The target was a DUF4180 domain-containing protein from Nannocystis.

Target sequence: MTAPQLRQIGATQILVLPDTGPSIGTVDDAIQLIGDASGSGADTVVIPVARLHSDFLVLRTRMAGEFTQKFVIYQRRLVLLGDLSLALIDSDALRDYVREANRGDSVWFFADWPELERRLAGDPG

Starting nanobody binder, numbered sequentially along the chain: QVQLVESGGGLVQAGGSLRLSCAASESLSSIYHIGWFRQAPGPEREFVATIRLGGDKLYYRNSVKGRFTISRDNAKNTVYLQMNNMKPEDTAVYYCAALLRSSYSLGNVKVYWGQGTQVTVSS

Folding the sequences together gives this model.
């Protein structure tokens, strides 16, 4: 609830961040989280969307791009978990970004845990 | 696949009221999030008022809060926008847009748009 927790789904070890805490969005935040994941043996980090800086998904700020690039470079999977439906209706660019991210293996967007579980259970996406 | 048909647009004097309707070709139970967006002359449309269905969370643009009310009628598969105390800056083409549960849950996000209805507020 108030601290990151480790969870395992099949062969995937996941560091799950709590719903509350300081906002997340900077490159320094990404580097810290990747380090925390590596130290705990997690290959995947789940960040609730409620934790994201308010500008994170405003794509012209490049915050999401720079943040997520670190996960690609350091070969850790990032999952952004939660309800983005208003933002997705409101922004064609965000829809394109999310669609392309979900086709790959490095950055995923899902509304809830069951969707993440289904993807990890063998849906190659 | 859903079709959305807007109605109720027109010309209104400043301070007046209009009610827009958005009729969906499918049950509202198949829709995750639906509502109203508008575009004045310019490159970007902006959200006005939306409902996340299934517990009905309502969202309003700050400039319309207290003046506009979004509501729905499940029996008619229709979402309404009641616009009161209208101002010239509310002049725009108003679009209904919806995100289906199947599109959102599957990670292949697709938004469905109506064709729009013109609202003009004269001063």
């Amino acid at each position: 609830m108030t601290a990151p927790q480790l969870r395992q789904i099949g062969a995937t070890q996941i560091l799950v961040l709590p719903d509350t805490g300081p906002s997340i969005g900077t490159v320094d935040d990404a580097i810290q989280l990747i380090g925390d994941a590596s130290g705990s043996g997690a290959d995947t980090v789940v960040i609730p969307v409620a934790r994201l800086h308010s500008d994170f998904l405003v794509l012209r700020t490049r915050m999401a791009g720079e943040f997520t690039q670190k996960f690609v470079i350091y070969q850790r999977r990032l999952v952004l978990l939660g309800d983005l439906s208003l933002a997705l209706i409101d922004s064609d660019a965000l829809r394109d970004y999310v669609r392309e991210a979900n086709r790959g293996d490095s950055v995923w967007f899902f509304a809830d845990w069951p969707e993440l579980e289904r993807r990890l259970a063998g849906d190659p996406g | 696949q859903v079709q959305l048909v807007e109605s109720g647009g027109g010309l209104v004097q400043a301070g007046g009221s209009l009610r827009l309707s958005c009729a969906a070709s499918e049950s509202l139970s198949s829709i995750y999030h639906i509502g109203w967006f508008r575009q004045a002359p310019g490159p970007e449309r902006e959200f006005v008022a939306t409902i996340r269905l299934g517990g009905d969370k309502l969202y309003y643009r700050n400039s319309v809060k207290g003046r506009f009310t979004i509501s729905r009628d499940n029996a008619k598969n229709t979402v309404y926008l009641q616009m009161n105390n209208m101002k010239p800056e509310d002049t725009a083409v108003y679009y209904c847009a919806a995100l289906l549960r199947s599109s959102y849950s599957l990670g292949n996000v697709k938004v469905y748009w109506g064709q729009g209805t013109q609202v003009t507020v004269s001063s």

All structures and binding effects described here were computed, not measured.

## Candidate 1

Changing tyrosine 104 to histidine and valine 111 to isoleucine pushed predicted binding sharply downward from the starting design, the first reference. In the binder's CDR3, Tyr104 had hydrogen-bonded to target Asp83 and the backbone of Gly82 and Leu84, while Val111 lay against target Ile89 and Arg95. The candidate could not be placed reliably, leaving its contacts unknown.

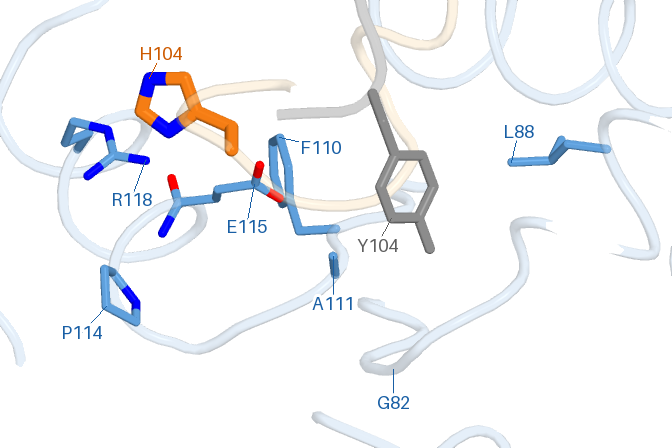
Tyrosine 104 (gray) to histidine (orange), overlaid on the reference pose, with target residues including Gly82, Leu88 and Ala111 in blue. In every panel, a dashed line is a polar contact in that particular model; only those that persist from model to model count as bonds in the text.

## Candidate 2

When tyrosine 59 to leucine, leucine 99 to methionine and leucine 106 to phenylalanine were applied, modelled binding weakened. Met99 added target Leu88 to its contacts, but Leu59 only grazed target Leu86, where tyrosine had packed, possibly explaining the decline. Position 106 stayed peripheral.

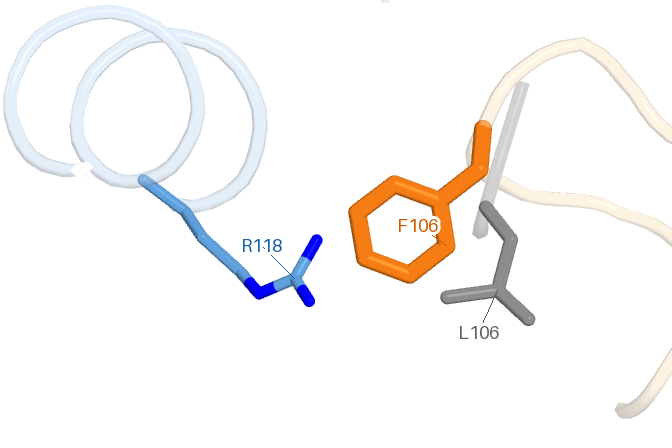
Leucine 106 to phenylalanine, with target Arg118.

## Candidate 3

With histidine 33 to tyrosine, arginine 52 to asparagine and valine 109 to proline engineered in, the binder was predicted to be a far looser partner. No dependable pose emerged. Losing the His33 hydrogen bond to target Ser85 or the Arg52 salt bridge to target Asp83 may have contributed.

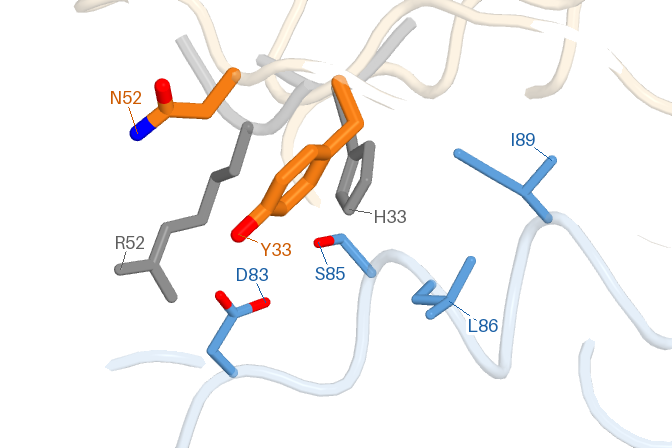
Histidine 33 to tyrosine and arginine 52 to asparagine, overlaid on the reference pose, with target Asp83, Ser85, Leu86 and Ile89.

## Candidate 4

Introduced together, tyrosine 32 to phenylalanine and tyrosine 59 to proline severely compromised computed affinity and left the pose uncertain. Phenylalanine lacks the hydroxyl with which Tyr32 probably bonded to target Asp83, and proline may have distorted the binder's backbone beside target Leu86.

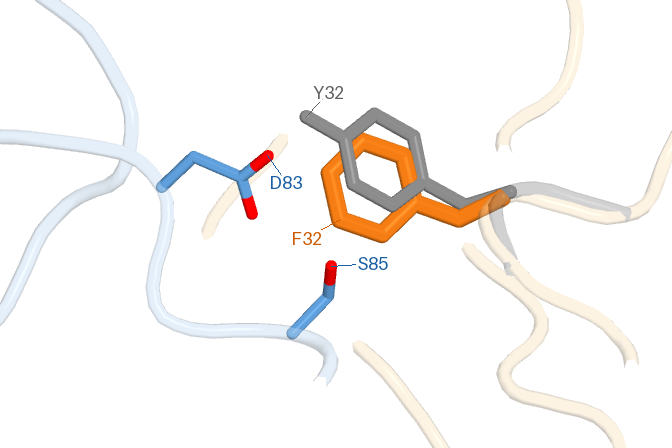
Tyrosine 32 to phenylalanine, overlaid on the reference pose, with target Asp83 and Ser85.

## Candidate 5

In the presence of leucine 99 to methionine and leucine 106 to tryptophan, predicted binding was enhanced. Whereas Leu106 had only brushed target Glu115, Trp106 hydrogen-bonded to the target's Gly82 backbone and packed against Asp83, Leu84, Ser85, Leu88, Phe109, Phe110 and Ala111. Binder Tyr104 gave up several contacts there, and Met99 kept leucine's partners. The large indole, which can both pack and donate a hydrogen bond, was the likelier contributor, although it was not tested alone. This became the reference.

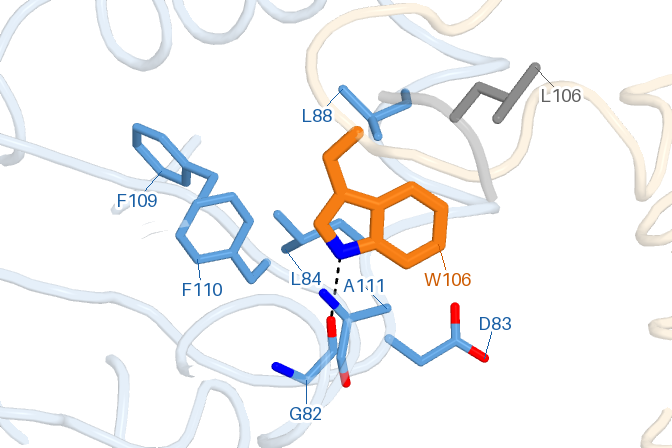
Leucine 106 to tryptophan, with the earlier binder overlaid on the new pose, beside target Gly82, Leu88, Phe109 and Phe110.

## Candidate 6

Changing arginine 52 to asparagine and asparagine 108 to aspartate drove expected binding steeply downward. The short, neutral Asn52 lost the salt bridge to target Asp83, and binder Tyr32 lost its hydrogen bond to the same residue. Asp108 made no lasting contact, and new salt bridges elsewhere apparently did not compensate.

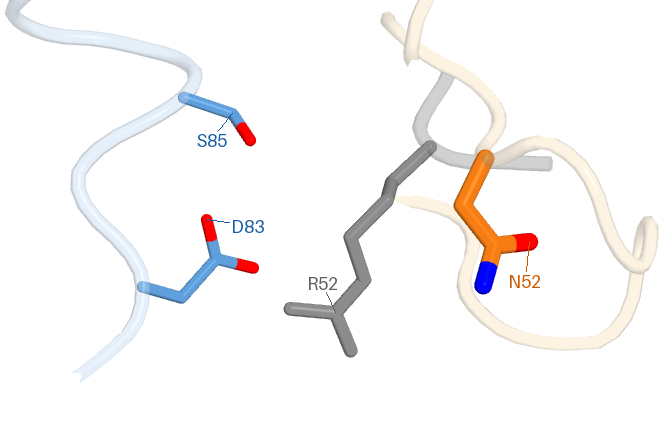
Arginine 52 to asparagine, with target Asp83 and Ser85.

## Candidate 7

When tyrosine 32 to glycine and tryptophan 106 to isoleucine were applied, predicted binding weakened greatly, and no reliable pose remained. Both aromatic side chains had supplied hydrogen bonds and packed against target Asp83 and Ser85, roles their smaller replacements were unlikely to fill.

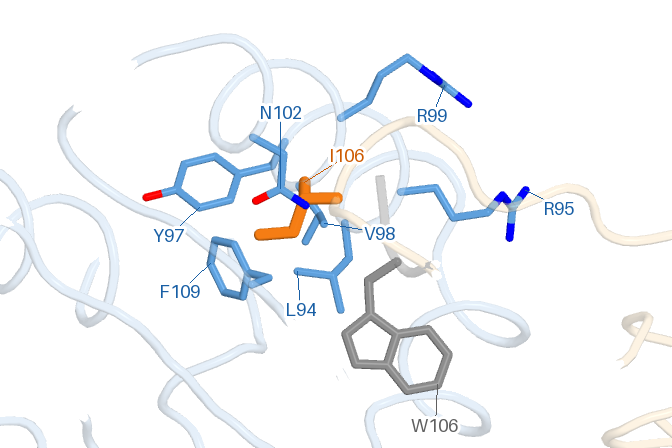
Tryptophan 106 to isoleucine, overlaid on the reference pose, with target Arg95, Val98, Asn102 and Phe109.

## Candidate 8

Engineering in tyrosine 32 to phenylalanine and arginine 52 to tyrosine made the binder a much looser partner in the predictions. Both new rings touched the target, but the hydrogen bond and salt bridge to its Asp83 were gone, suggesting that packing could not replace polar recognition of this carboxylate.

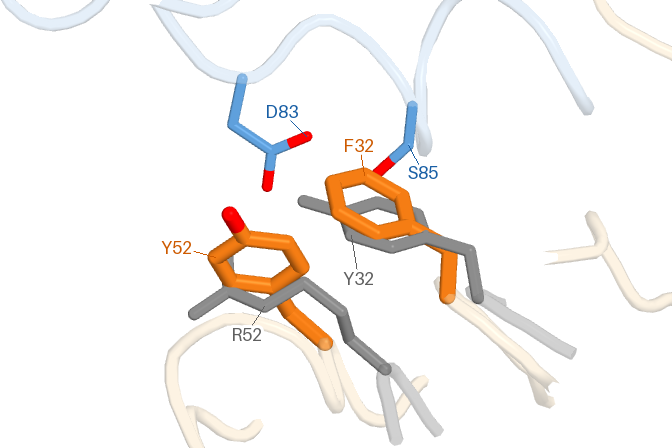
Arginine 52 to tyrosine and tyrosine 32 to phenylalanine, with target Asp83 and Ser85.

## Candidate 9

Introduced into the reference, threonine 50 to alanine, serine 105 to phenylalanine and valine 111 to isoleucine gave a far lower computed affinity. Thr50 had rested against target Leu86, and Ser105 had hydrogen-bonded to target Glu115, which a phenylalanine side chain cannot do. Without a trustworthy pose, the cause remained unresolved.

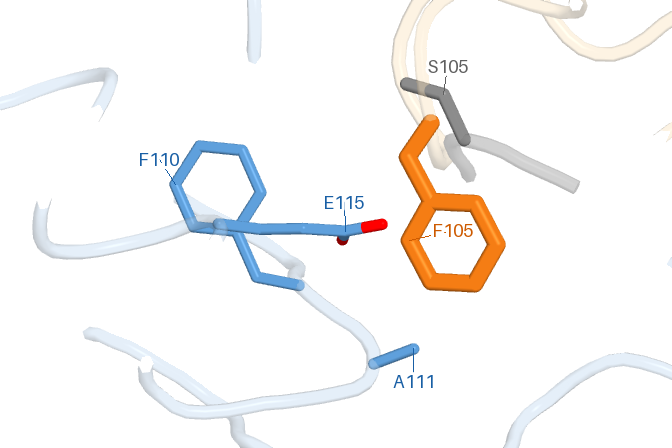
Serine 105 to phenylalanine, with target Phe110, Ala111 and Glu115.

## Candidate 10

In the presence of serine 102 to threonine and serine 103 to glycine, modelled binding improved. Neither position held a steady target contact before or after, so the effect was probably indirect, perhaps through the shape of CDR3. Binder Arg45 and Arg101 gained salt bridges to target Asp90 and Glu115, respectively, and Met99 reached target Leu88, although Tyr59 left target Leu86. Both substitutions were carried forward.

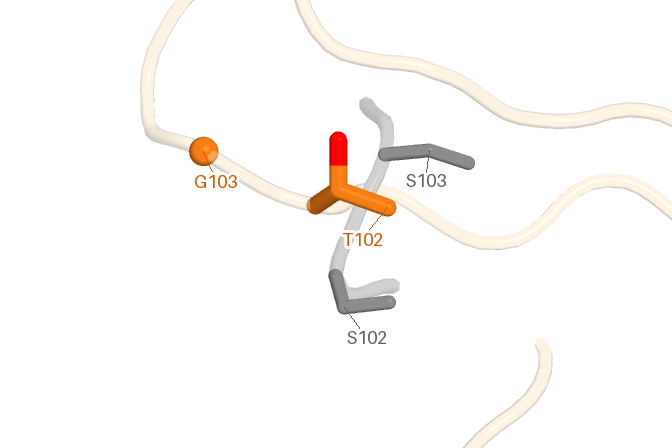
Serine 102 to threonine and serine 103 to glycine, with the earlier binder overlaid on the new pose and no target residue close enough to draw.

## Candidate 11

Changing glycine 107 to glutamate and valine 111 to isoleucine pushed predicted binding downward. Glu107 packed against target Arg99 and Asn102, and Ile111 kept valine's partners. However, hydrogen bonds from Tyr32 to target Asp83 and from Trp106 to target Gly82 disappeared, suggesting that the added bulk shifted the interface.

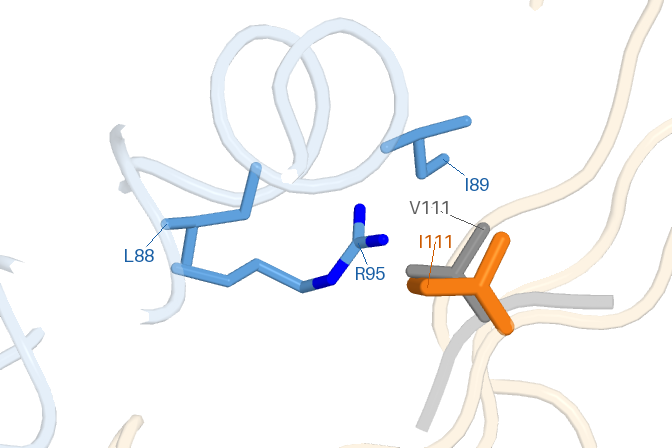
Valine 111 to isoleucine, with target Leu88, Ile89 and Arg95.

## Candidate 12

When alanine 97 to leucine and tyrosine 104 to asparagine were applied, computed binding weakened markedly. In the reference, Tyr104 lay against target Phe110, Glu115 and Arg118 and hydrogen-bonded to the backbone of the target's tail, Asp123 to Gly125. Asn104 reached only Arg118 and Asp123. Closer packing of Leu97 on target Ile89 apparently did not offset the losses.

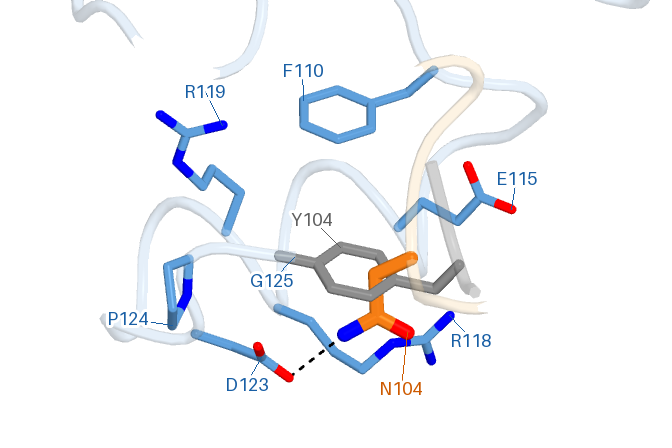
Tyrosine 104 to asparagine, with target Phe110, Glu115, Arg118 and Asp123.

## Candidate 13

With tyrosine 32 to arginine and tyrosine 104 to leucine built in, the binder was expected to be a far looser partner. Arg32 still touched target Ser85 but, despite its complementary charge, did not bond to Asp83. The nonpolar Leu104 merely skimmed target Glu115, and two salt bridges elsewhere were lost.

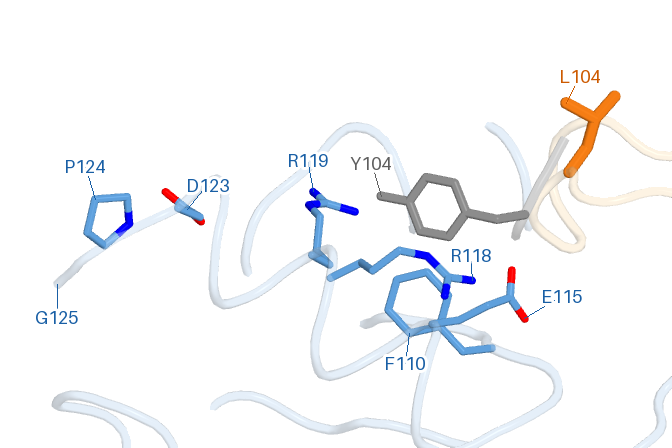
Tyrosine 104 to leucine, with target Phe110, Glu115 and Arg118.

## Candidate 14

Introduced together, arginine 101 to lysine and serine 105 to tyrosine compromised predicted affinity. Lys101 preserved the salt bridge to target Glu115, and Tyr105 added packing and hydrogen bonds to the backbone of target Arg119 and Asp123. Binder Tyr32, Met99 and Tyr104 each lost a contact, however, so the larger ring may have unsettled more valuable interactions.

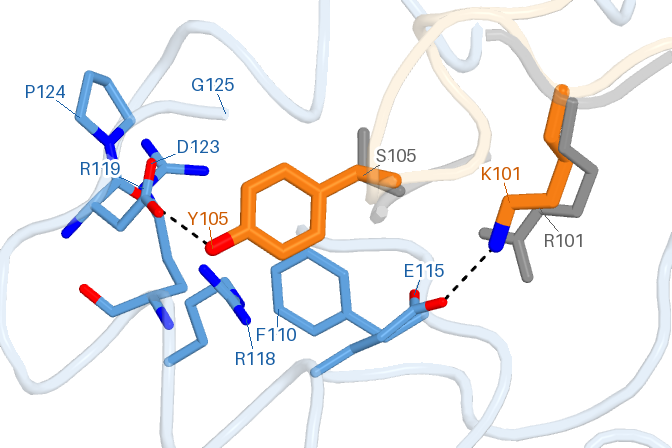
Serine 105 to tyrosine and arginine 101 to lysine, with target Glu115, Arg118, Arg119 and Asp123.

## Candidate 15

In the presence of arginine 52 to asparagine and tryptophan 106 to leucine, modelled binding was greatly diminished. Target Asp83 again lost its bonds to binder positions 32 and 52. Leu106 retained part of tryptophan's footprint but lost the hydrogen bond to target Gly82 and packing against Asp83, Ser85 and Leu88.

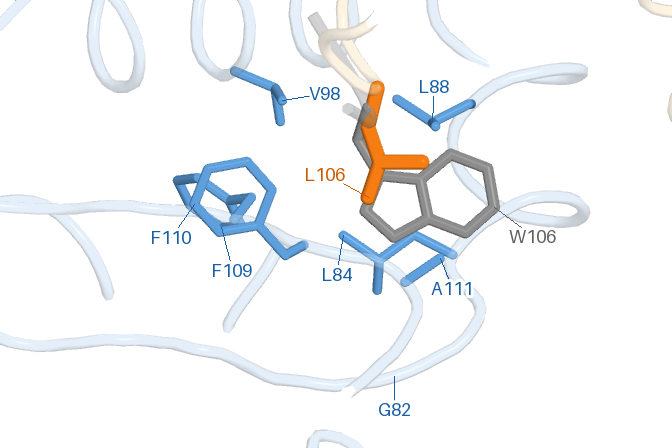
Tryptophan 106 to leucine, with target Gly82, Leu84, Leu88 and Phe109.

## Candidate 16

Changing arginine 52 to valine, tyrosine 59 to threonine and valine 109 to serine sent predicted binding sharply downward. All three smaller side chains made only glancing contacts. The loss of the Arg52 salt bridge to target Asp83 and of Val109 packing against target Arg95 plausibly contributed.

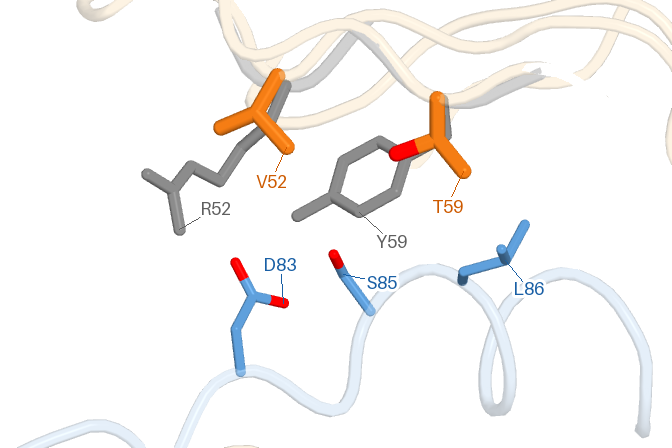
Arginine 52 to valine and tyrosine 59 to threonine, with target Asp83, Ser85 and Leu86.

## Candidate 17

When tyrosine 32 to aspartate and tyrosine 104 to methionine were applied, computed binding weakened severely. Asp32 lost the hydrogen bond to target Asp83, which it may also have repelled, although binder Tyr59 gained one. Met104 touched only target Arg118 and made none of tyrosine's bonds to the tail.

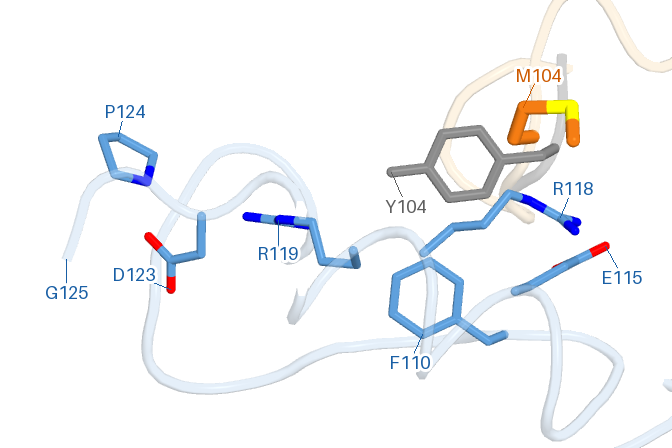
Tyrosine 104 to methionine, with target Arg118, Asp123, Pro124 and Gly125.

## Candidate 18

With methionine 99 to leucine, tyrosine 104 to aspartate and serine 105 to glycine engineered in, the binder was predicted to be a tighter partner. Asp104 released the target's tail but formed a salt bridge with its Arg118, despite the nearby like charge of Glu115. The Gly105 backbone hydrogen-bonded to target Glu115, Trp106 gained a backbone bond with target Phe109, and Leu99 kept methionine's contacts. The new charge pair, perhaps aided by glycine's flexibility, may explain why this candidate fared better than others lacking Tyr104. All three substitutions were retained.

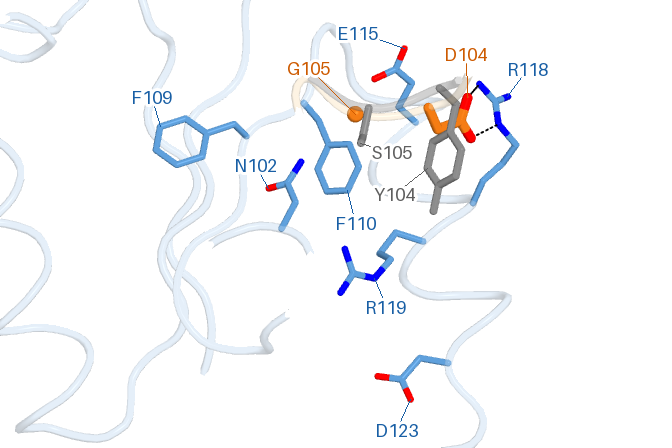
Tyrosine 104 to aspartate and serine 105 to glycine, with target Phe109, Glu115 and Arg118.

## Final design and target preferences

Candidate 18 was the best overall, with a confidently modelled interface and predicted binding far above the start. It carried Thr102, Gly103, Asp104, Gly105 and Trp106, position 99 having returned to leucine.

Final sequence: QVQLVESGGGLVQAGGSLRLSCAASESLSSIYHIGWFRQAPGPEREFVATIRLGGDKLYYRNSVKGRFTISRDNAKNTVYLQMNNMKPEDTAVYYCAALLRTGDGWGNVKVYWGQGTQVTVSS

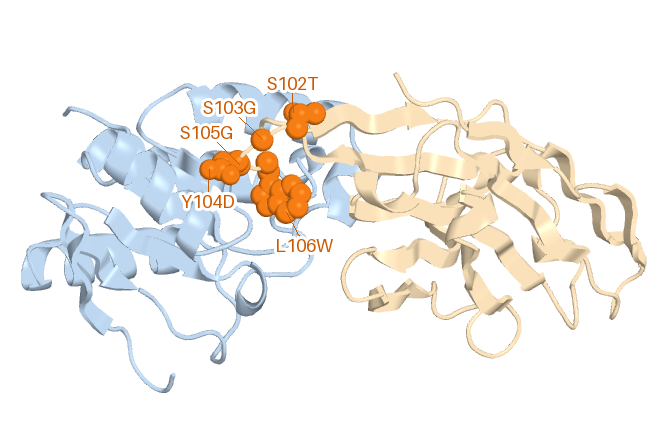
The final complex, with the target pale blue, the binder pale orange and side chains that differ from the start as orange spheres.

Because substitutions came in groups, individual preferences were inferred. The predictions favored tryptophan at binder position 106, spanning the target surface around Gly82, Leu88 and Phe109 to Ala111, with Tyr32 and Arg52 as polar partners for target Asp83 and His33 for target Ser85. Aromatic and aliphatic side chains at binder positions 37, 47, 59, 99, 111 and 113 covered the target helix bearing Leu86 and Ile89. In CDR3, the favored combination had glycines at 103 and 105, with Arg101 and Asp104 opposite target Glu115 and Arg118.

The predictions disfavored every candidate that replaced binder Tyr32, Arg52 or Trp106, exchanged Tyr104 for another neutral residue, or added bulk at 105, 107 or 111. Extra contacts elsewhere did not appear to make up for lost bonds to target Asp83.